Engineer: What stands out at this site is an arginine in the middle of a target helix, its positive charge exposed to whatever docks there. The target is a four helix bundle protein from Verrucomicrobiota, and the binder is a small helical protein of 88 residues.

Target sequence: MTFDHERLNVYQRAIDFVAWSERATDDLPRALPVRDHLARAAESVPLNIAEGNGKPPGADRCRFLDIARGSALECAACLDVMEARGRMSESRVAEGKAVLVEVVSMLVGMIRANSATRVCESVGGVEYGISDNAGESKSRSTSMSKRGKVRTYPQGGVR

Starting binder: MVEEAFERVLDSASEAELARNHLALEDALIDALMYDGSLTSEQIIGFGAFNEHSEEWRAIADEDRRSGDPEARAELASAMKELLGLPQ

Predicted complex (target, then binder):
């Protein structure tokens, strides 16, 4: 490996997705607009990861990682459009989405690690869903109850 | 190590200690996501989901720490291990 971003699992998986998407769409018409959209979005993912990784930790790195995350979500939407148009099977879409879920999961973690929120330990001025409700959004996290011995824990779809 | 960081979260004696140990767990998960080539797909997804909901997990851990209820602690440990793909 020559460059530091080549060591990143997320970069490697993003490149894997680029290769997968090329194979998955090779038999589609080149004039099909969503084929072109997917190609551009897929390429954007590793390029923005590499650019973000070249930045020092902080807001600018997060900006590029967020662009990469958005491009990965766009890829997923492109796969849905291809399925809806009868150009890609449900099982093939699931294949591509499995890779994209990993990519997004890793990007979310990296963005969180580099966010100014983690650097700032202030409780009062936060961040998580705060701008609207007074203080904490207790209704969202306090659905967990010890009284009935039945508890629900946060579960994640990646965003 | 993820497992060591996980245990420190559960063994935190104060809110301040929990906050530090929870951040250390987040850091361990992120480092593994970045560089650990042996993670399964389940672990990659679970590590990301845990970090996305990190404050909610910390709040539950703090509530359980304050209560001292060993059943609540065991349930939390099991739920975290299931999400993170760690052995029960």
């Amino acid at each position: 490996m020559t460059f530091d971003h080549e060591r990143l699992n997320v970069y490697q998986r993003a490149i894997d997705f680029v290769a997968w998407s090329e194979r998955a769409t090779d038999d589609l018409p080149r004039a099909l607009p969503v084929r072109d959209h997917l190609a551009r979005a897929a390429e954007s993912v590793p390029l923005n990861i590499a650019e973000g990784n070249g930045k020092p930790p902080g807001a600018d790195r997060c900006r590029f990682l967020d662009i990469a995350r958005g491009s990965a979500l766009e890829c997923a939407a492109c796969l849905d459009v291809m399925e809806a148009r009868g150009r890609m099977s449900e099982s093939r879409v699931a294949e591509g989405k499995a890779v994209l879920v990993e990519v997004v999961s890793m990007l979310v973690g990296m963005i969180r690690a580099n966010s100014a929120t983690r650097v700032c330990e202030s409780v009062g001025g936060v961040e998580y869903g705060i701008s609207d409700n007074a203080g904490e959004s207790k209704s969202r996290s306090t659905s967990m109850s010890k009284r009935g011995k039945v508890r629900t824990y946060p579960q994640g779809g990646v965003r | 190590m993820v497992e060591e960081a996980f245990e420190r979260v559960l063994d935190s004696a104060s809110e301040a200690e929990l906050a530090r140990n929870h951040l250390a767990l987040e850091d361990a998960l992120i480092d593994a996501l970045m560089y650990d080539g042996s993670l399964t797909s389940e672990q990659i997804i679970g590590f990301g989901a845990f970090n996305e909901h990190s404050e909610e997990w910390r709040a539950i851990a703090d509530e359980d720490r304050r209560s001292g209820d060993p059943e609540a602690r065991a349930e939390l440990a099991s739920a975290m291990k299931e999400l993170l793909g760690l052995p029960q």

Which arginine is it, and what surrounds it?

Analyst: It is target Arg112. In the starting model, binder Glu26 forms a salt bridge with it and with target Arg118, and the backbone of binder Asn51 hydrogen-bonds to it. To one side, binder helix 2 runs past target Leu8, Asn9 and Met110. To the other, binder helix 3 reaches target Tyr153, Pro154 and Arg159. Everything here is computed, not measured: the structures are models, and the rankings rest on how a model scores the interface. Whether any of these designs binds is unknown.

Engineer: Round one is p.Asp62Arg, on binder helix 3. The old aspartate has no lasting contact with the target. What does reversing its charge do?

Analyst: Predicted affinity is unchanged, so the starting design stays the running best. Arg62 finds no lasting partner either, though binder Glu56 gains a salt bridge with target Arg140. A side chain this far from the target probably has little to contribute.

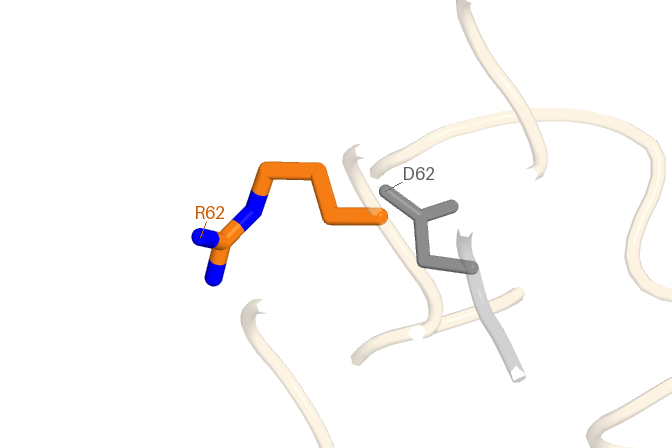
Close-up of p.Asp62Arg on the binder, old side chain gray and new one orange, with no target residue near enough to be drawn. Dashes in these pictures mark polar contacts in a single prediction; the text follows the consensus of the predictions, so the two can differ.

Engineer: The next round pairs p.Asp62Arg with p.Ala32Arg. Ala32, on helix 2, only grazes target Asn9.

Analyst: The pair ranks level with the running best, which stays put. Arg32 still only grazes Asn9, and Arg62 now brushes target Asp132. The charges there are opposite, but the contact is probably too slight to matter.

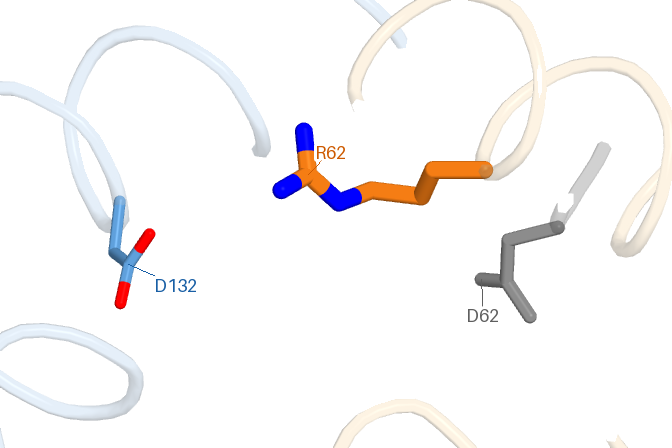
Close-up of p.Asp62Arg on the binder, with target Asp132 in blue.

Engineer: Now p.Leu33Tyr on helix 2 with p.Ile60Glu on helix 3. Leu33 hydrogen-bonds to target Asn9 through its backbone, while Ile60 lies against target Tyr153 and Pro154.

Analyst: This is strongly disfavored by the calculation, and neither mutation is kept. The model no longer settles on a trustworthy arrangement, so there are no new contacts to interpret. One plausible cause is the charge that Glu60 brings to a greasy patch, but the round cannot separate it from the bulkier Tyr33.

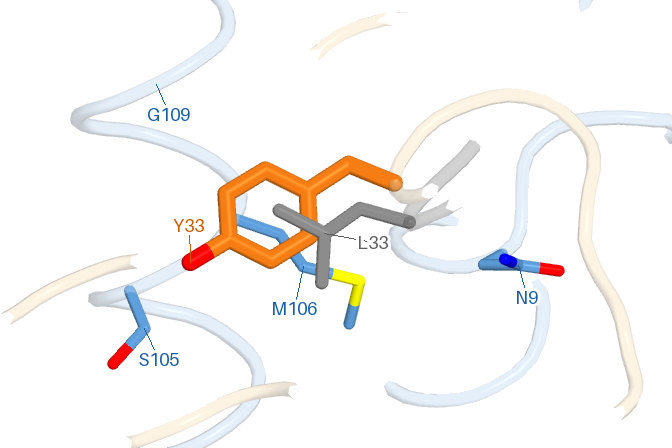
Close-up of p.Leu33Tyr on the binder, with target Asn9, Ser105, Met106 and Gly109 in blue.

Engineer: What about p.Glu63Pro, in the middle of helix 3? Glu63 has no lasting contact with the target.

Analyst: Predicted affinity stays where it was, and the running best is still the starting design. The pose shifts, however. Binder Glu52 now rests on target Val158, while three contacts disappear: Ala49 with Gly156, the Asn51 backbone bond to Arg112, and the Asp64 salt bridge with Arg151. Proline cannot make the usual helix backbone hydrogen bond, which may explain the shift. The contacts do not explain why the ranking holds.

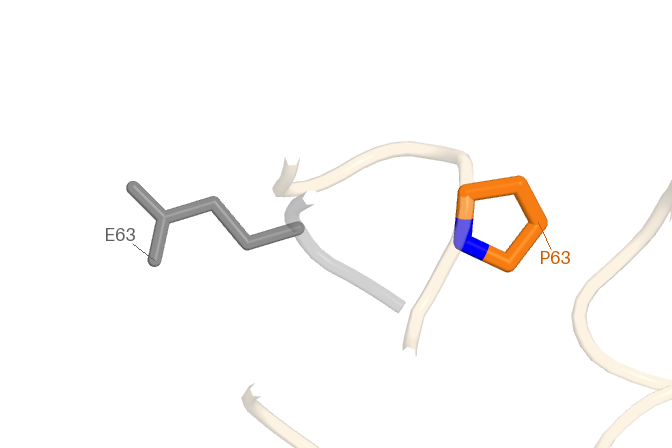
Close-up of p.Glu63Pro, with the old binder laid onto the new pose and no target residue near enough to be drawn.

Engineer: Next is p.Met34Glu on helix 2. Met34 nestles against target Leu8 and Met110, and its backbone pairs with the backbone of target Asn9.

Analyst: A predicted loss, so Met34 stays. Glu34 is modelled with the same three partners, which means the contact pattern alone does not account for the drop. The likely problem is a charged side chain beside two apolar ones.

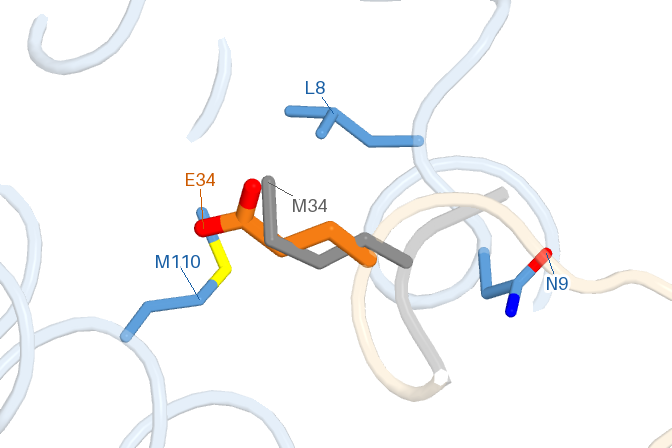
Close-up of p.Met34Glu on the binder, with target Leu8, Asn9 and Met110 in blue.

Engineer: And p.Asp69Glu, in a binder loop? The aspartate touches nothing on the target for long.

Analyst: It ranks about even with the running best and is not carried forward. Glu69 comes near target Lys146, but only lightly. The charge is the same as before and the contact is marginal, so little change is expected.

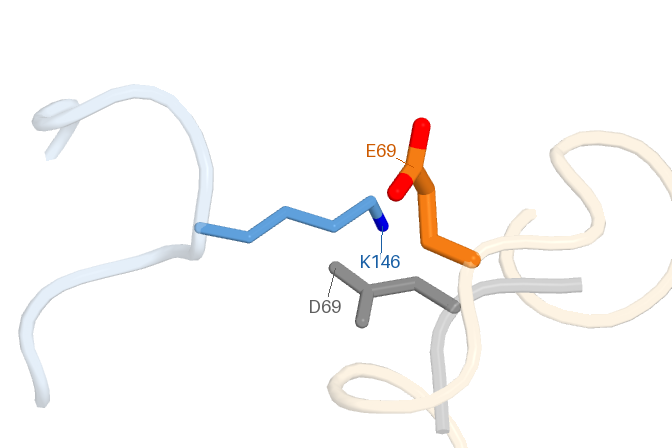
Close-up of p.Asp69Glu on the binder, with target Lys146 in blue.

Engineer: Then p.Leu23Met, near the start of helix 2, where leucine makes slight contact with target Arg118.

Analyst: No real difference is predicted, and the starting design remains the running best. Met23 touches Arg118 as lightly as leucine does, one apolar side chain standing in for another. Elsewhere, binder Glu56 gains a salt bridge with target Arg140, and Glu71 gains one with target Arg147. The contacts do not show why these additions leave the ranking flat.

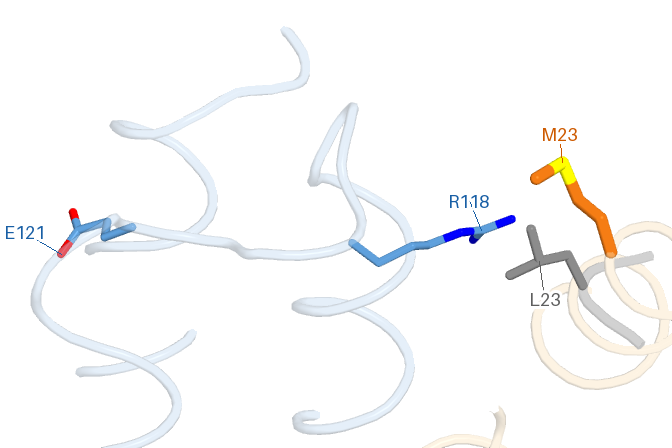
Close-up of p.Leu23Met on the binder, with target Arg118 and Glu121 in blue.

Engineer: Back to position 34 with p.Met34Ile. This one keeps the side chain apolar, where methionine meets Leu8 and Met110.

Analyst: Predicted affinity falls, and methionine is retained. Ile34 keeps the backbone pairing with Asn9 and the contact with Met110, but loses Leu8. Isoleucine is shorter and branched, so it probably fills this spot less well.

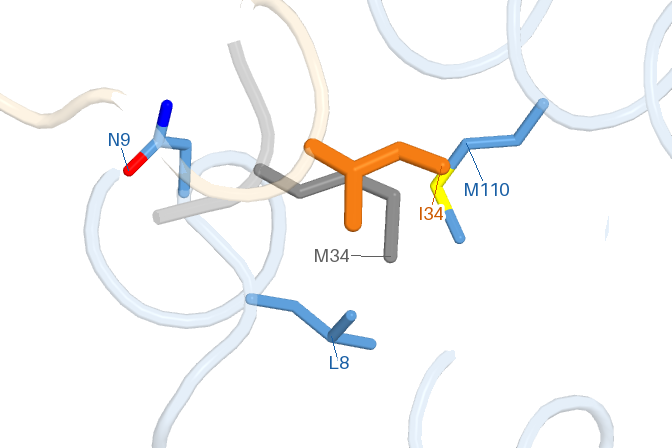
Close-up of p.Met34Ile on the binder, with target Leu8, Asn9 and Met110 in blue.

Engineer: Two tyrosines come next: p.Asn51Tyr on helix 3 and p.Glu75Tyr on helix 4. Asn51 offers its backbone to Arg112, and Glu75 lightly touches target Arg151 and Tyr153.

Analyst: The pair ranks the same as the running best, so neither is adopted. Tyr51 lies against target Gly109 and Arg112, and Tyr75 against target Lys146. The pose moves, bringing binder Ile30 onto Met110 and giving Glu63 a salt bridge with Arg151. One mutation may offset the other, but this round cannot show it.

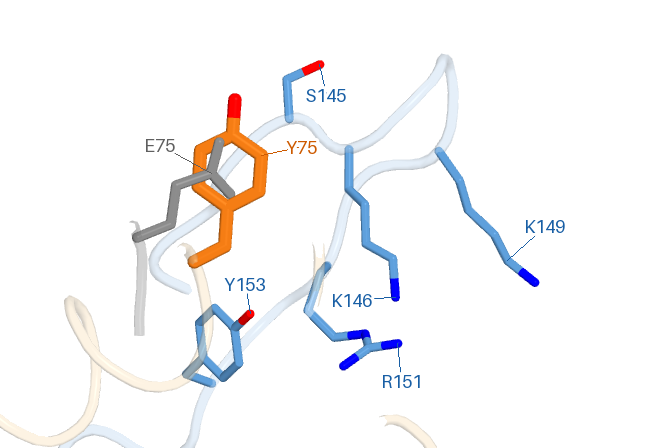
Close-up of p.Glu75Tyr on the binder, with target Ser145, Lys146, Lys149, Arg151 and Tyr153 in blue.

Engineer: Now p.Tyr35Ala on helix 2 with p.Leu76Val on helix 4. Tyr35 covers target Arg7 and Leu8, and Leu76 leans on target Tyr153.

Analyst: The double mutant ranks far worse, and the running best does not change. The model offers no reliable pose, so the new contacts cannot be read. Alanine removes the whole aromatic ring at position 35, which is the larger of the two changes and a reasonable suspect, though not an isolated one.

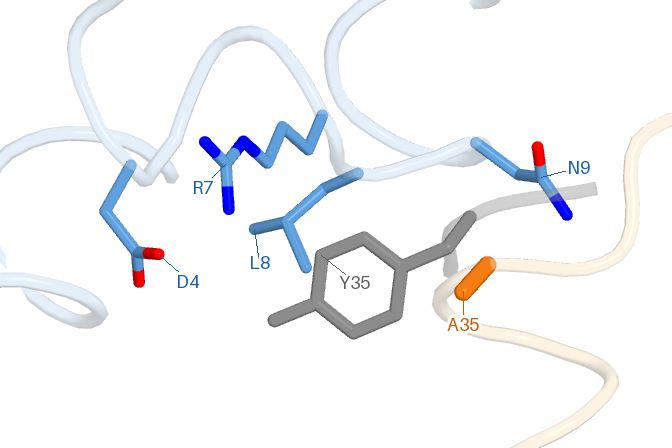
Close-up of p.Tyr35Ala on the binder, with target Asp4, Arg7, Leu8 and Asn9 in blue.

Engineer: A very small change: p.Ala49Gly on helix 3. Ala49 sits against target Gly156.

Analyst: A large predicted loss, so alanine stays. Gly49 only skims target Gly156 and Gly157, and the salt bridge between binder Glu52 and target Arg159 is gone. Glycine has no side chain to fill the space and makes a helix more flexible, which may be why the neighborhood loosens.

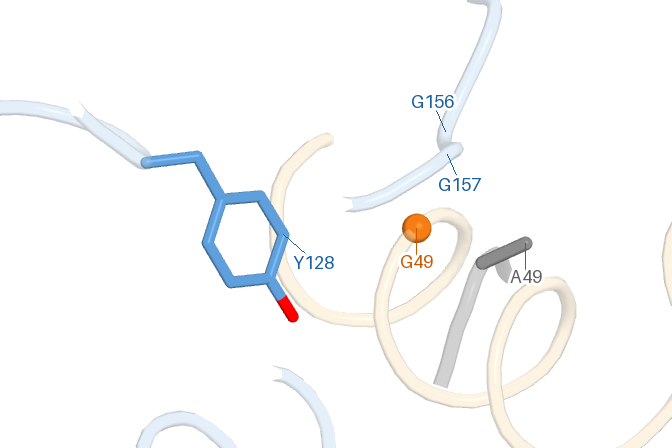
Close-up of p.Ala49Gly on the binder, with target Tyr128, Gly156 and Gly157 in blue.

Engineer: This round combines p.Met34Glu with p.Ser54Asn on helix 3. Met34 has its usual partners, and Ser54 lightly touches Arg112.

Analyst: Predicted affinity is much lower, and neither mutation is kept. Glu34 again shows the same contacts as methionine, while Asn54 has no lasting one. The glutamate is already unfavorable alone, plausibly because of its charge. How much Asn54 adds is unclear, since it is never tried by itself.

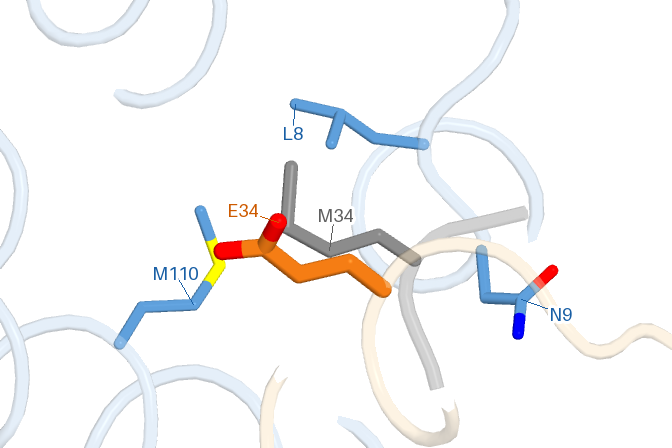
Close-up of p.Met34Glu on the binder, with target Leu8, Asn9 and Met110 in blue.

Engineer: Next, p.Glu26Trp and p.Met34Ala, both on helix 2. Glu26 holds the salt bridges to Arg112 and Arg118, and Met34 still covers Leu8 and Met110.

Analyst: The calculation disfavors this pair heavily, and the starting design remains the running best. No dependable pose emerges. Tryptophan gives up the negative charge facing two arginines, a likely cost, but the shortened side chain at 34 may share the blame.

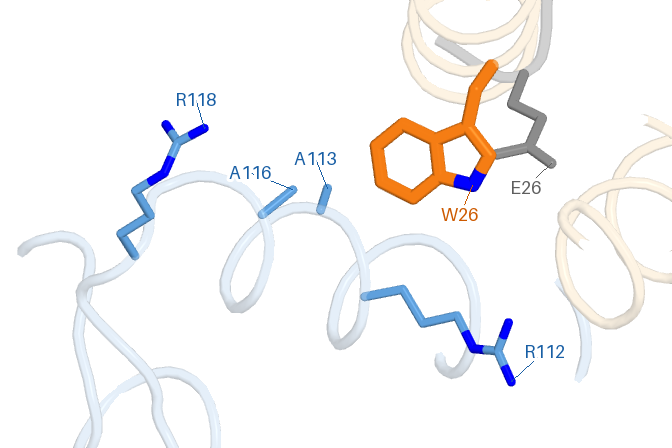
Close-up of p.Glu26Trp on the binder, with target Arg112, Ala113, Ala116 and Arg118 in blue.

Engineer: Position 51 again, this time alone: p.Asn51Phe. The old asparagine reaches Arg112 through its backbone.

Analyst: A predicted gain, so Phe51 is carried forward and defines the new running best. Its ring lies against Gly109 and Arg112. The pose shifts: binder Glu26 now also rests on Arg112, Glu52 meets Val158, and Ala49 loses Gly156. An aromatic ring can cover more of this surface than asparagine, which is the probable benefit. Tyr51 makes the same contacts but was only tried beside Tyr75.

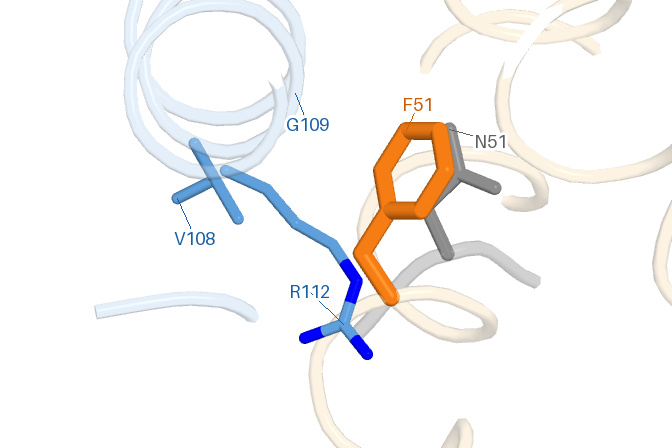
Close-up of p.Asn51Phe on the binder, with target Val108, Gly109 and Arg112 in blue.

Engineer: Building on Phe51, take p.Tyr35Arg with p.Glu75Gln. Tyr35 covers Arg7 and Leu8, and Glu75 has light contact with Lys146, Arg151 and Tyr153.

Analyst: This ranks far worse than the Phe51 design, which stays the running best. The binder adopts a different pose. Arg35 forms a salt bridge with target Glu102 but also sits near target Arg13, and Gln75 has no lasting contact. Repulsion between like charges may contribute, though the two mutations are not separated.

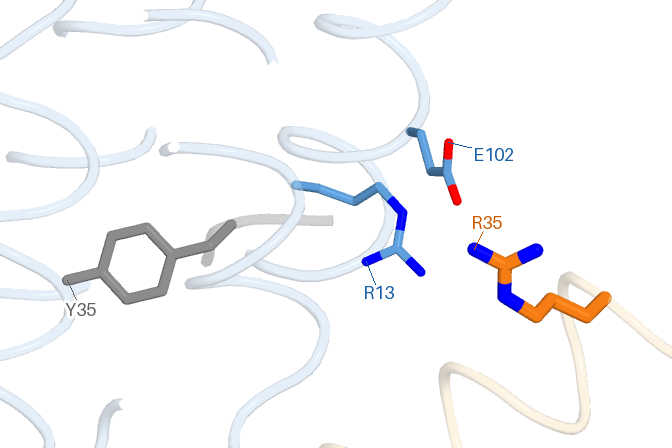
Close-up of p.Tyr35Arg, with the old binder laid onto the new pose and target Arg13 and Glu102 in blue.

Engineer: Still from the Phe51 design: p.Leu33Val and p.Glu52Arg. Leu33 has its backbone bond to Asn9 and touches target Met106. Glu52 touches Val158 and forms a salt bridge with Arg159.

Analyst: Predicted affinity rises, and both mutations join Phe51 in the running best. Val33 keeps both of leucine's contacts. Arg52 gives up the salt bridge but lies along target Val108, Val158 and Arg159, while Phe51 lets go of Arg112. The carbon chain of arginine can cover apolar neighbors, which may outweigh the lost charge pairing. The credit belongs to the pair.

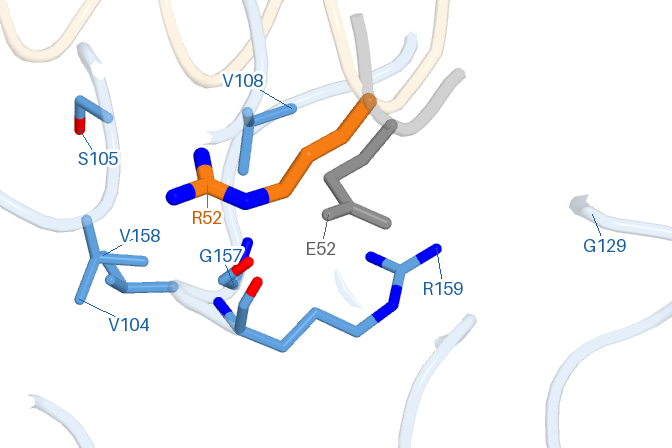
Close-up of p.Glu52Arg on the binder, with target Val104, Ser105, Val108, Gly129, Gly157, Val158 and Arg159 in blue.

Engineer: From there, p.Ile44Val on helix 3 and p.Leu76Phe on helix 4. Ile44 rests on Glu102, and Leu76 now has only a light touch on Tyr153.

Analyst: Predicted affinity is flat, and neither is adopted. Val44 keeps Glu102 and adds Met106, while Phe76 touches Tyr153 as lightly as leucine does. Both swaps stay apolar, which fits the small effect.

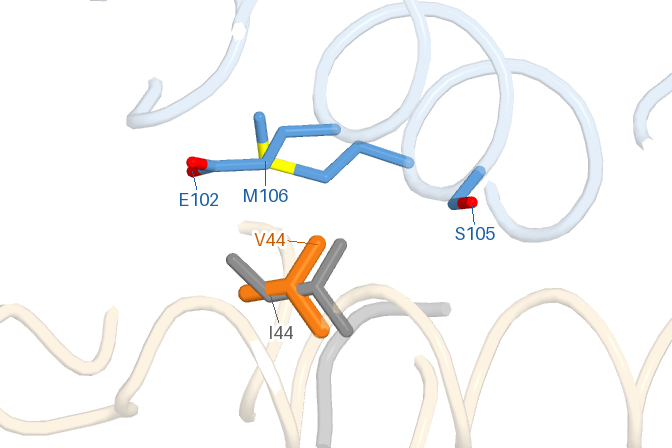
Close-up of p.Ile44Val on the binder, with target Glu102, Ser105 and Met106 in blue.

Engineer: And p.Asp36Thr, in the loop after helix 2? Asp36 hydrogen-bonds to Asn9 through its backbone.

Analyst: It ranks far worse, so aspartate stays. Thr36 keeps that same backbone bond, so the listed contacts do not explain the drop. The loss of a negative charge may matter, but that is only a guess.

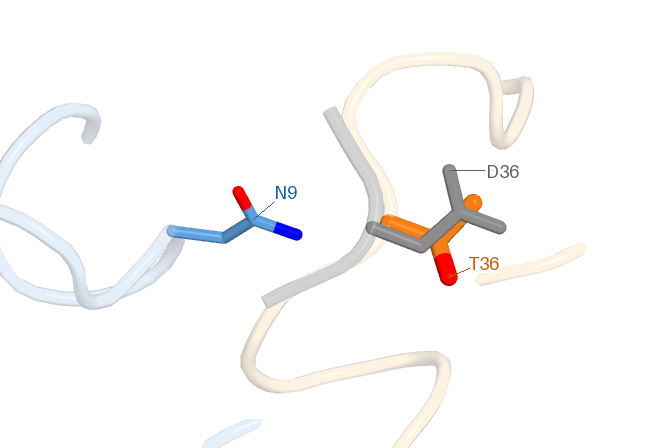
Close-up of p.Asp36Thr on the binder, with target Asn9 in blue.

Engineer: Where does that leave the design?

Analyst: The overall best carries p.Leu33Val, p.Asn51Phe and p.Glu52Arg, and it ranks far better than the start.

Final binder: MVEEAFERVLDSASEAELARNHLALEDALIDAVMYDGSLTSEQIIGFGAFFRHSEEWRAIADEDRRSGDPEARAELASAMKELLGLPQ

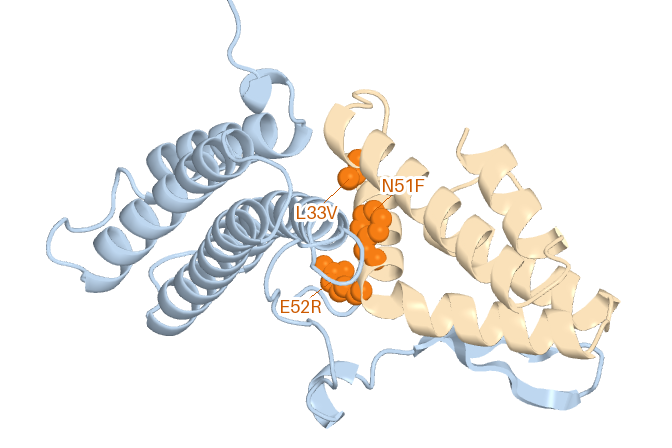
The whole final complex, target pale blue and binder pale orange, with the side chains that differ from the start as orange spheres.

Engineer: What does this target want from a binder?

Analyst: The predictions favor a long, flexible, apolar side chain at binder 34, against Leu8 and Met110. Methionine beats both glutamate and isoleucine there. At 51 they favor phenylalanine beside Val108 and Gly109. Alanine is preferred to glycine at 49, and aspartate to threonine at 36, though the reason for the latter is unclear.

Other lessons are less certain because mutations came together. Tyrosine at 35 and an apolar residue at 60 look worth keeping, as does an acid at 26 facing Arg112 and Arg118. Valine at 33 with arginine at 52 is favored as a pair. In the final model, acids at 27, 55, 56 and 64 also meet target arginines, but none of them is tested.

The things to avoid are charge at 34, and probably at 60, and lost bulk at 49. Positions 23, 62, 63 and 69 tolerate the changes tried, so they offer little leverage. An added contact there, or even a new salt bridge elsewhere, does not guarantee a better predicted ranking.